# Fitting an antibody to a Pedobacter DUF6965 domain-containing protein

A surface that mixes charges of both signs with nonpolar side chains poses an awkward problem: a binder must cover the nonpolar groups while compensating the charges it removes from water. This site on a DUF6965 domain-containing protein from Pedobacter presented such a mixture across its helices and strands. All structures and binding effects described here were predicted by computation, and none was measured.

Target sequence: MSIEELEAYFTGINLPDQIELERGVMVMNVPLFLESHLNYVKINPDLRSAEVFIHRLNQLKDRLEELNA

Starting antibody Fv: VH: EVQLVESGGALVQPGRSLRLSCAASGFTFSDYDMHWVRQAPGKGLEWVSGIISDGSATGYADSVKGRFTISRDNAKNSLYLQVNSLRAEDTALYYCVKETYERVGGSLTPIPLGYWGQGTLVTVSS VL: DIVMTQFPLSLPVTPGEPASISCRSSQSLLNSSGKNLLDWYLQKPGQSPQLLIYLASNRFSGVPDRFSGSGSGTDFTLKISRVEAEDVGVYYCMQSRRRATFGQGTRLEIK

Here is the predicted structure of the unmutated complex.
Amino acid sequence: MSIEELEAYFTGINLPDQIELERGVMVMNVPLFLESHLNYVKINPDLRSAEVFIHRLNQLKDRLEELNA
Amino acid sequence: EVQLVESGGALVQPGRSLRLSCAASGFTFSDYDMHWVRQAPGKGLEWVSGIISDGSATGYADSVKGRFTISRDNAKNSLYLQVNSLRAEDTALYYCVKETYERVGGSLTPIPLGYWGQGTLVTVSS
Amino acid sequence: DIVMTQFPLSLPVTPGEPASISCRSSQSLLNSSGKNLLDWYLQKPGQSPQLLIYLASNRFSGVPDRFSGSGSGTDFTLKISRVEAEDVGVYYCMQSRRRATFGQGTRLEIK
Repeated sequence: MSIEELEAYFTGINLPDQIELERGVMVMNVPLFLESHLNYVKINPDLRSAEVFIHRLNQLKDRLEELNA
Repeated sequence: EVQLVESGGALVQPGRSLRLSCAASGFTFSDYDMHWVRQAPGKGLEWVSGIISDGSATGYADSVKGRFTISRDNAKNSLYLQVNSLRAEDTALYYCVKETYERVGGSLTPIPLGYWGQGTLVTVSS
Repeated sequence: DIVMTQFPLSLPVTPGEPASISCRSSQSLLNSSGKNLLDWYLQKPGQSPQLLIYLASNRFSGVPDRFSGSGSGTDFTLKISRVEAEDVGVYYCMQSRRRATFGQGTRLEIK
């Protein structure tokens, strides 16, 4: 998903405090992780690291959908 | 050329602590997730811990959770593993492992265990 | 944790002949993006493991095209079309859908 689509997806949804992503990586503060990743991508849209952050945001979305399925 | 050089392995008694280090070069360290994987002598591979590129999320195998702590210092291009309360079953060669990226179907996709160091040996013996 | 089971555990092969190694997971490795989070590694004698195949079927850079991977979900196969002496070592499958876990390893030897 694009950064705009991801931002729209996360708007207004309930976020858990913590979540395990793929590879067993535990995010201990999901709201902060989300905010920091979204802001980084908006400021640095052309960097390779922004593409990595978009990938992590897609993982977060996928995990949230798995938990709600 | 990606280079990962582990150090800090030693022969120690059970219950002791060690700090393992990995010096990274040949790539922008702060762009990549990093992992520790261990291999007991004559045995298979066991993932131990991982940390994302900015250090804000970590993971641990159940066998080490609460005893081991992964960390990184991006200014020093270094990955660490603090190993406390060591047990005989922690005896292993400990590898530093770097994530790599591949483009699959146009998407940049991380592959977690792309490049491996030579390992540092921890031996826990009474 | 997801349990990874490899077979065979020992695989003696005559040079020039094909080899096949199977890997089975206790849960599906297919993620919601349609990717199988399954990688294959080779550890040659006295060396660190090296990545061979990523995401079930993609050869990593520098890996000869005699290596191929296939499968989806829970059943995966690594094939070597014509085994060479340099292929000797232990082959591992590894999943990263959750905390990474490896198969037990398959020792490939020249007989």

Numbering is sequential along each chain, and antibody residues are marked heavy or light. At the start, heavy D33 formed salt bridges with target R23 and R56, and heavy E99 with target R23. Heavy R103 paired with target E51, and light R97 and R98 with target E66. Each design was made from the incumbent, the best design so far.

Design 1. With heavy T58F and light S32H, computed binding went up. Heavy F58 kept the backbone hydrogen bond to target M26 and added packing against target M28. Light H32 still touched target D62 but moved its hydrogen bond to target E66. Either larger side chain may have helped by reaching more surface, and both were carried forward.

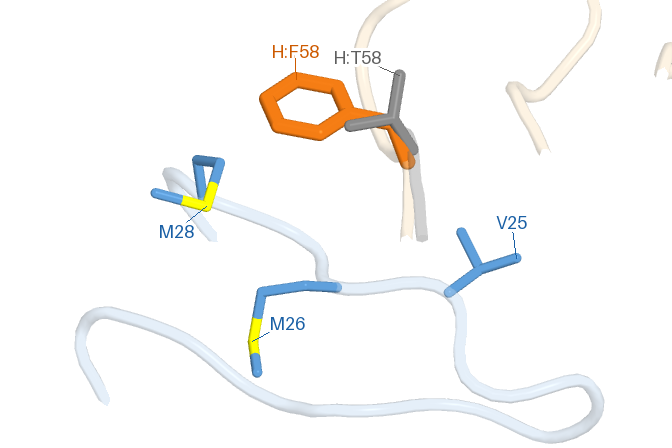
Heavy T58F, with the old side chain in gray, the new one in orange and target V25, M26 and M28 in blue. These views use one predicted model apiece and draw its polar contacts as dashes; only those that persist from model to model count as bonds in the text.

Design 2. Heavy D33N with light R98H was predicted to be strongly deleterious. No reliable binding mode emerged. The mutations removed charges that had paired with target R23, R56 and E66, a plausible cause, although their separate costs remained unknown.

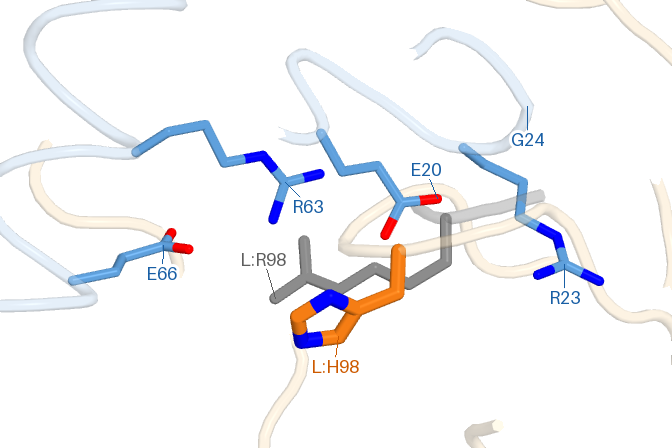
Light R98H beside target E20, R23, G24, R63 and E66.

Design 3. Heavy I52L improved the modelled interface and entered the incumbent. Like isoleucine, leucine lay against target V25 and R56, but heavy D54 now formed a salt bridge with target R56, and heavy S56 met target F33. Moving the side-chain branch away from the backbone may have let this loop, CDR-H2, settle more closely.

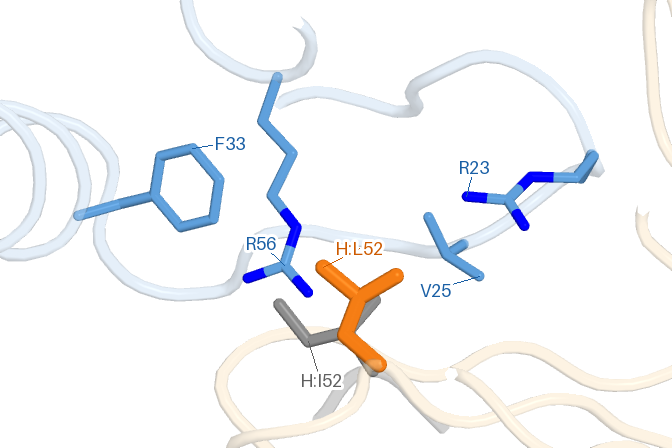
Heavy I52L among target R23, V25, F33 and R56.

Design 4. Heavy A57L and F58N sent computed binding sharply down. The complex could not be modelled with confidence. The alanine had fitted against target V25 and V27, where leucine may have been too bulky. Asparagine could in principle have kept the backbone bond to target M26, but may have altered the local conformation.

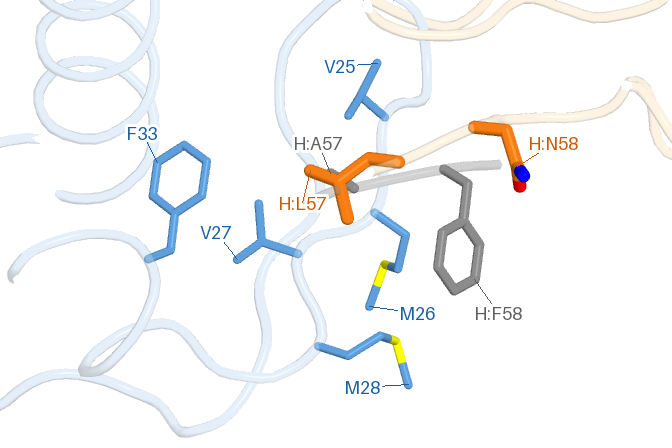
Heavy A57L and F58N with target V25, M26, V27, M28 and F33.

Design 5. Heavy D54P was computed to be highly unfavorable. The salt bridge to target R56 gave way to a glancing contact, while heavy S56 and A57 lost their packing against target F33 and V25, respectively. Proline both removes the charge and restricts the backbone, so loop shape probably suffered along with ion pairing.

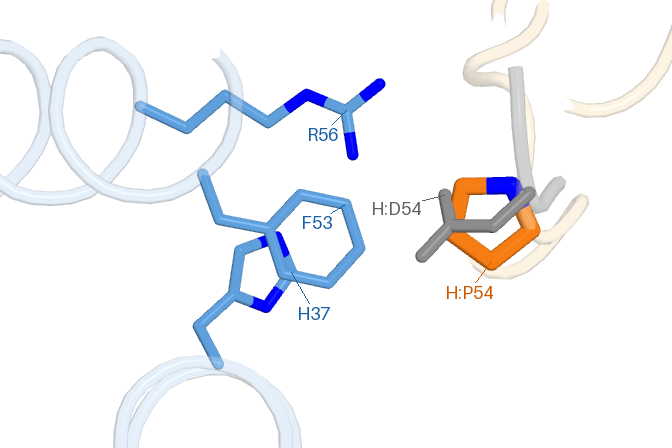
Heavy D54P near target H37, F53 and R56.

Design 6. Heavy L108F with light H32R and S96Y was predicted to be neutral, and the incumbent stayed. Heavy F108 retained target R48 and E51 and also reached V52. Light R32 traded a hydrogen bond to target E66 for a salt bridge to E65, while light Y96 added packing to its backbone bond with target R23. The extra contacts brought no net computed gain.

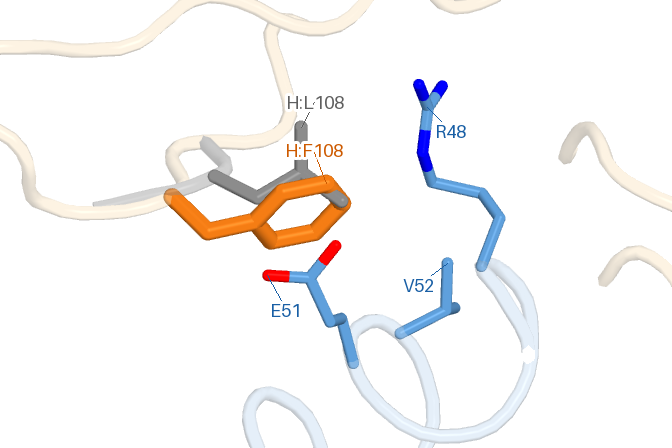
Heavy L108F with target R48, E51 and V52.

Design 7. With heavy L108R alone, the modelled interface deteriorated severely. Leucine had rested against target R48 and E51, whereas arginine lost that packing and brought a positive charge close to target R48. The hydrogen bond from light H32 to target E66 also disappeared. Repulsion was a likelier cause than size, since bulky phenylalanine had been tolerated in design 6.

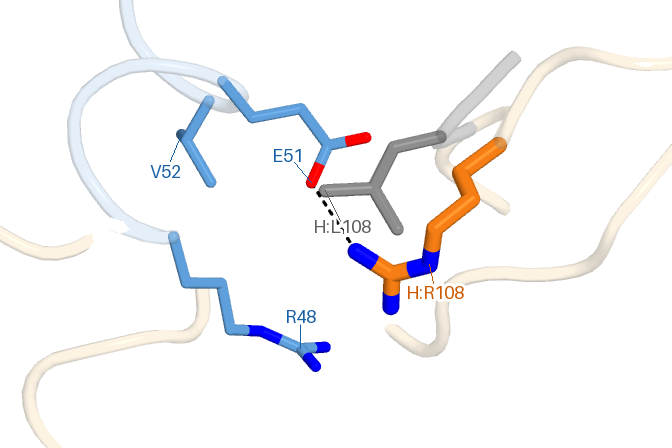
Heavy L108R with target R48, E51 and V52.

Design 8. Heavy L52I and R103V lowered computed binding. Valine gave up the salt bridge to target E51 and found no lasting partner, and the CDR-H2 contacts gained in design 3 vanished. Because the return to isoleucine could itself explain a decline, the value of the heavy R103 bridge remained uncertain.

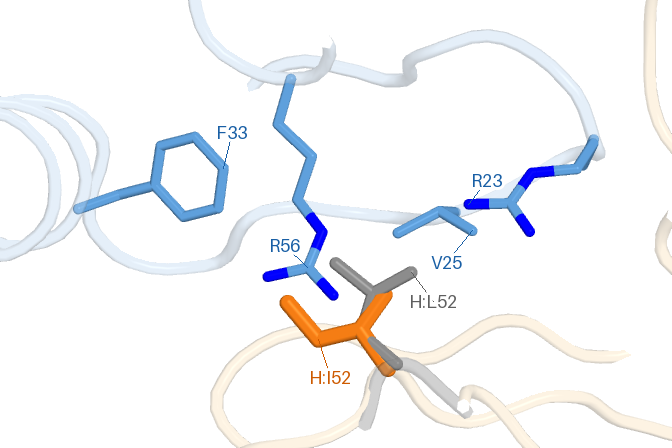
Heavy L52I among target R23, V25, F33 and R56.

Design 9. Heavy T100S and L113F with light A100P were computed to be favorable, and all three joined the incumbent. Light P100 pressed against target R23, which alanine had only grazed. Heavy E99 also gained packing there, heavy W47 reached target G24, and heavy L52 reached target F33, although heavy A57 left target V25. Neither mutated heavy position made steady contact with the target, so any contribution from them was presumably indirect. No single mutation could be credited.

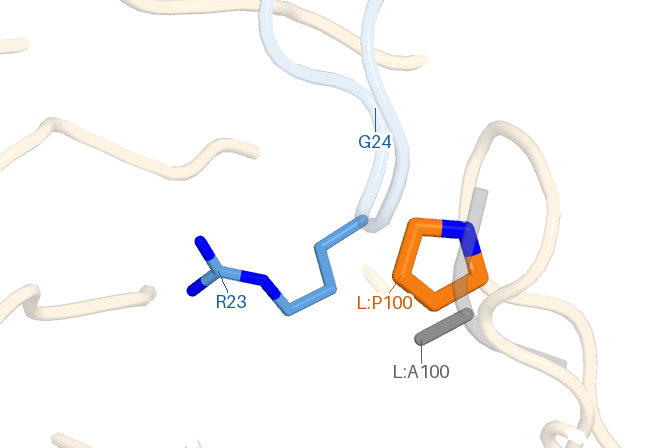
Light A100P beside target R23 and G24.

Design 10. Combining heavy L52S and L108K with light H32F drove computed binding steeply down. Serine scarcely reached target V25 and R56 and lost F33. Lysine gave up packing on target E51 and a backbone hydrogen bond to H55, and the heavy R103 salt bridge disappeared. Light F32 lay against target E65 and E66 instead of D62 and E66. Loss of the two leucines' packing was a plausible explanation.

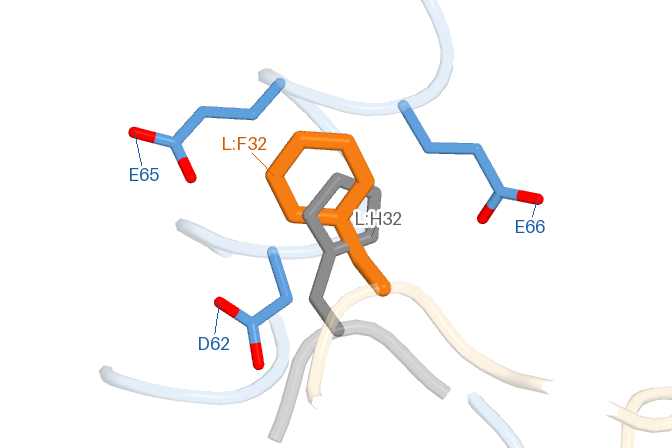
Light H32F near target D62, E65 and E66.

Design 11. Heavy L52K, D54S and F58I were predicted to be severely deleterious. The antibody could not be placed reliably, leaving only the old contacts as a guide. Adding a positive charge near target R56 while removing its aspartate partner would be expected to oppose binding, and lysine is a poor match for nonpolar target V25 and F33.

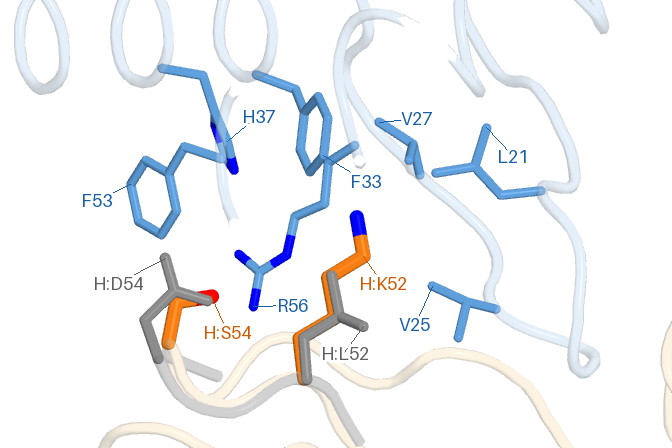
Heavy L52K and D54S, overlaid on the earlier design's pose, with target L21, V25, V27, F33, H37, F53 and R56.

Design 12. Heavy L52Q with S53W was computed to be very unfavorable. The resulting complex was too uncertain to interpret. Glutamine put a polar amide where leucine had met target V25 and F33, while tryptophan removed a small hydrogen-bonding partner of target R56 and may have crowded the loop.

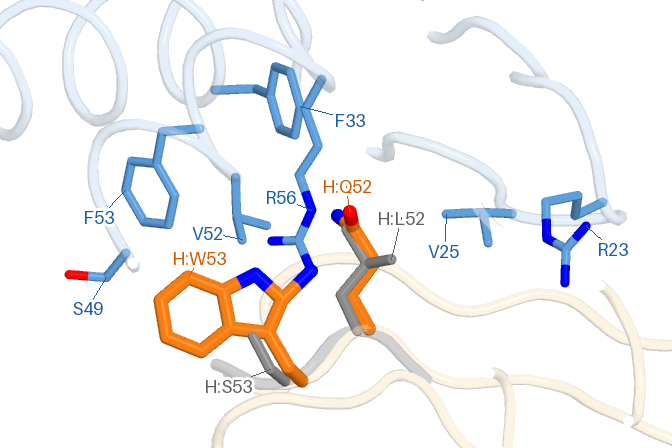
Heavy L52Q and S53W with target R23, V25, F33, S49, V52, F53 and R56.

Design 13. After heavy Y32R and F58D, the modelled interface deteriorated greatly. Neither new residue held a steady contact, so a faint touch on target R48 and the backbone bond to target M26 were lost. Heavy W47 and E99 also lost packing against target G24 and R23, respectively. The spread of these losses suggested that the antibody had shifted.

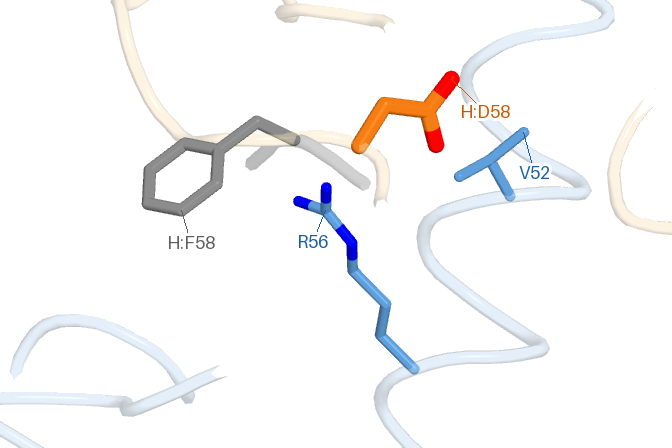
Heavy F58D, with the old binder overlaid on the new pose, near target V52 and R56.

Design 14. Heavy L52R and L108R caused a large fall in computed binding. No dependable arrangement of the complex was found. The first mutation replaced a leucine lying against target R56, and the second repeated the change that had approached target R48 in design 7. Both may have exchanged packing for repulsion.

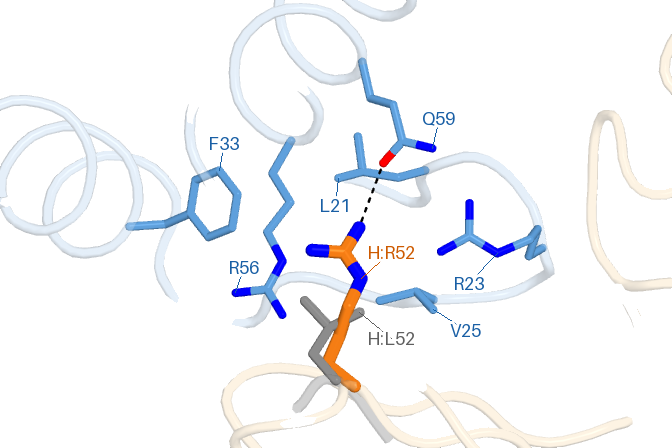
Heavy L52R among target L21, R23, V25, F33, R56 and Q59.

Design 15. Heavy D31N, Y32F and A57F were predicted to be strongly deleterious. The first two positions only brushed the target around R48, before and after. Heavy F57 met target F33 instead of V27, while heavy W47, L52 and D54 lost packing against target G24, F33 and F53, respectively. The ring may have displaced its neighbors, consistent with design 4, although neither design isolated this position.

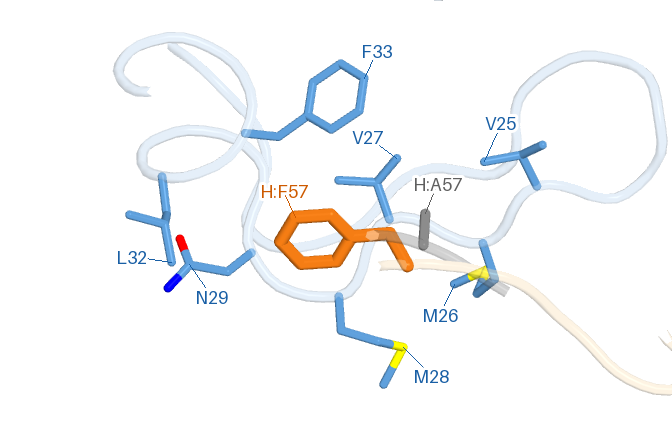
Heavy A57F with target V25, M26, V27, M28, N29, L32 and F33.

Design 16. With heavy Y101R and light H32F and S96R, computed binding dropped steeply. The model gave no trustworthy view of the new contacts. Heavy Y101 had lain against target R48 and V52, and light S96 against target R23, so both new arginines risked meeting like charges. Phenylalanine also removed a polar group beside target D62 and E66.

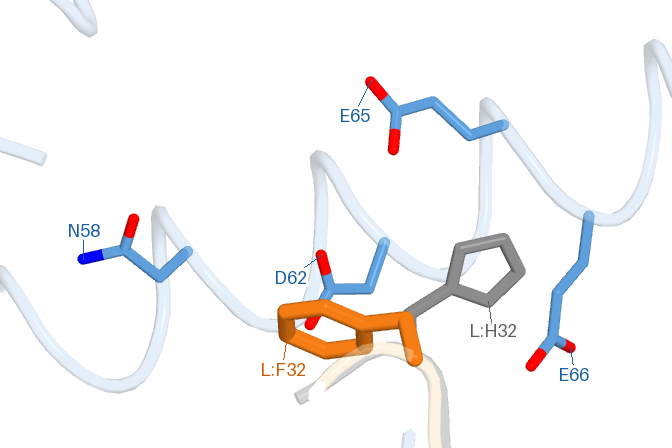
Light H32F, overlaid on the earlier design's pose, with target N58, D62, E65 and E66.

Design 9 was the best overall, with a confidently modelled interface and computed binding far above that of the start. It carried heavy I52L, T58F, T100S and L113F, together with light S32H and A100P.

Final sequence: VH: EVQLVESGGALVQPGRSLRLSCAASGFTFSDYDMHWVRQAPGKGLEWVSGILSDGSAFGYADSVKGRFTISRDNAKNSLYLQVNSLRAEDTALYYCVKESYERVGGSLTPIPFGYWGQGTLVTVSS VL: DIVMTQFPLSLPVTPGEPASISCRSSQSLLNHSGKNLLDWYLQKPGQSPQLLIYLASNRFSGVPDRFSGSGSGTDFTLKISRVEAEDVGVYYCMQSRRRPTFGQGTRLEIK

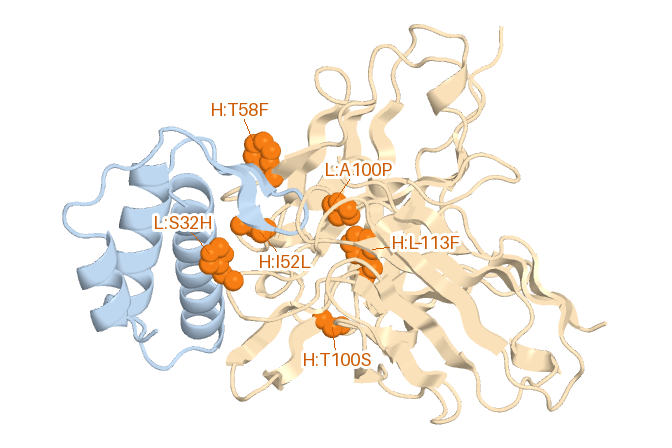
The whole final complex, with the target in pale blue, the binder in pale orange and side chains that differ from the start as orange spheres.

The predictions favored a binder that surrounded target R23 and R56 with acidic groups and close packing. Heavy D33, D54 and E99 supplied the charges, heavy S53 a hydrogen bond, and heavy L52 and light P100 the nonpolar surface, with leucine preferred to isoleucine at heavy 52. Backbone bonds from heavy F58 and light S96 and R98 held target M26, R23 and G24, beside a small heavy A57. Uncharged heavy Y101 and L108 covered the helical surface around target R48 and E51, while heavy R103 and light R97 and R98 paired with target glutamates.

The clearest things to avoid were proline at heavy 54 and arginine at heavy 108, each predicted to be strongly deleterious alone. Combined mutations argued more tentatively against polar or charged residues at heavy 52, bulk at heavy 53 or 57, aspartate or asparagine at heavy 58, and new positive charges facing the target's arginines.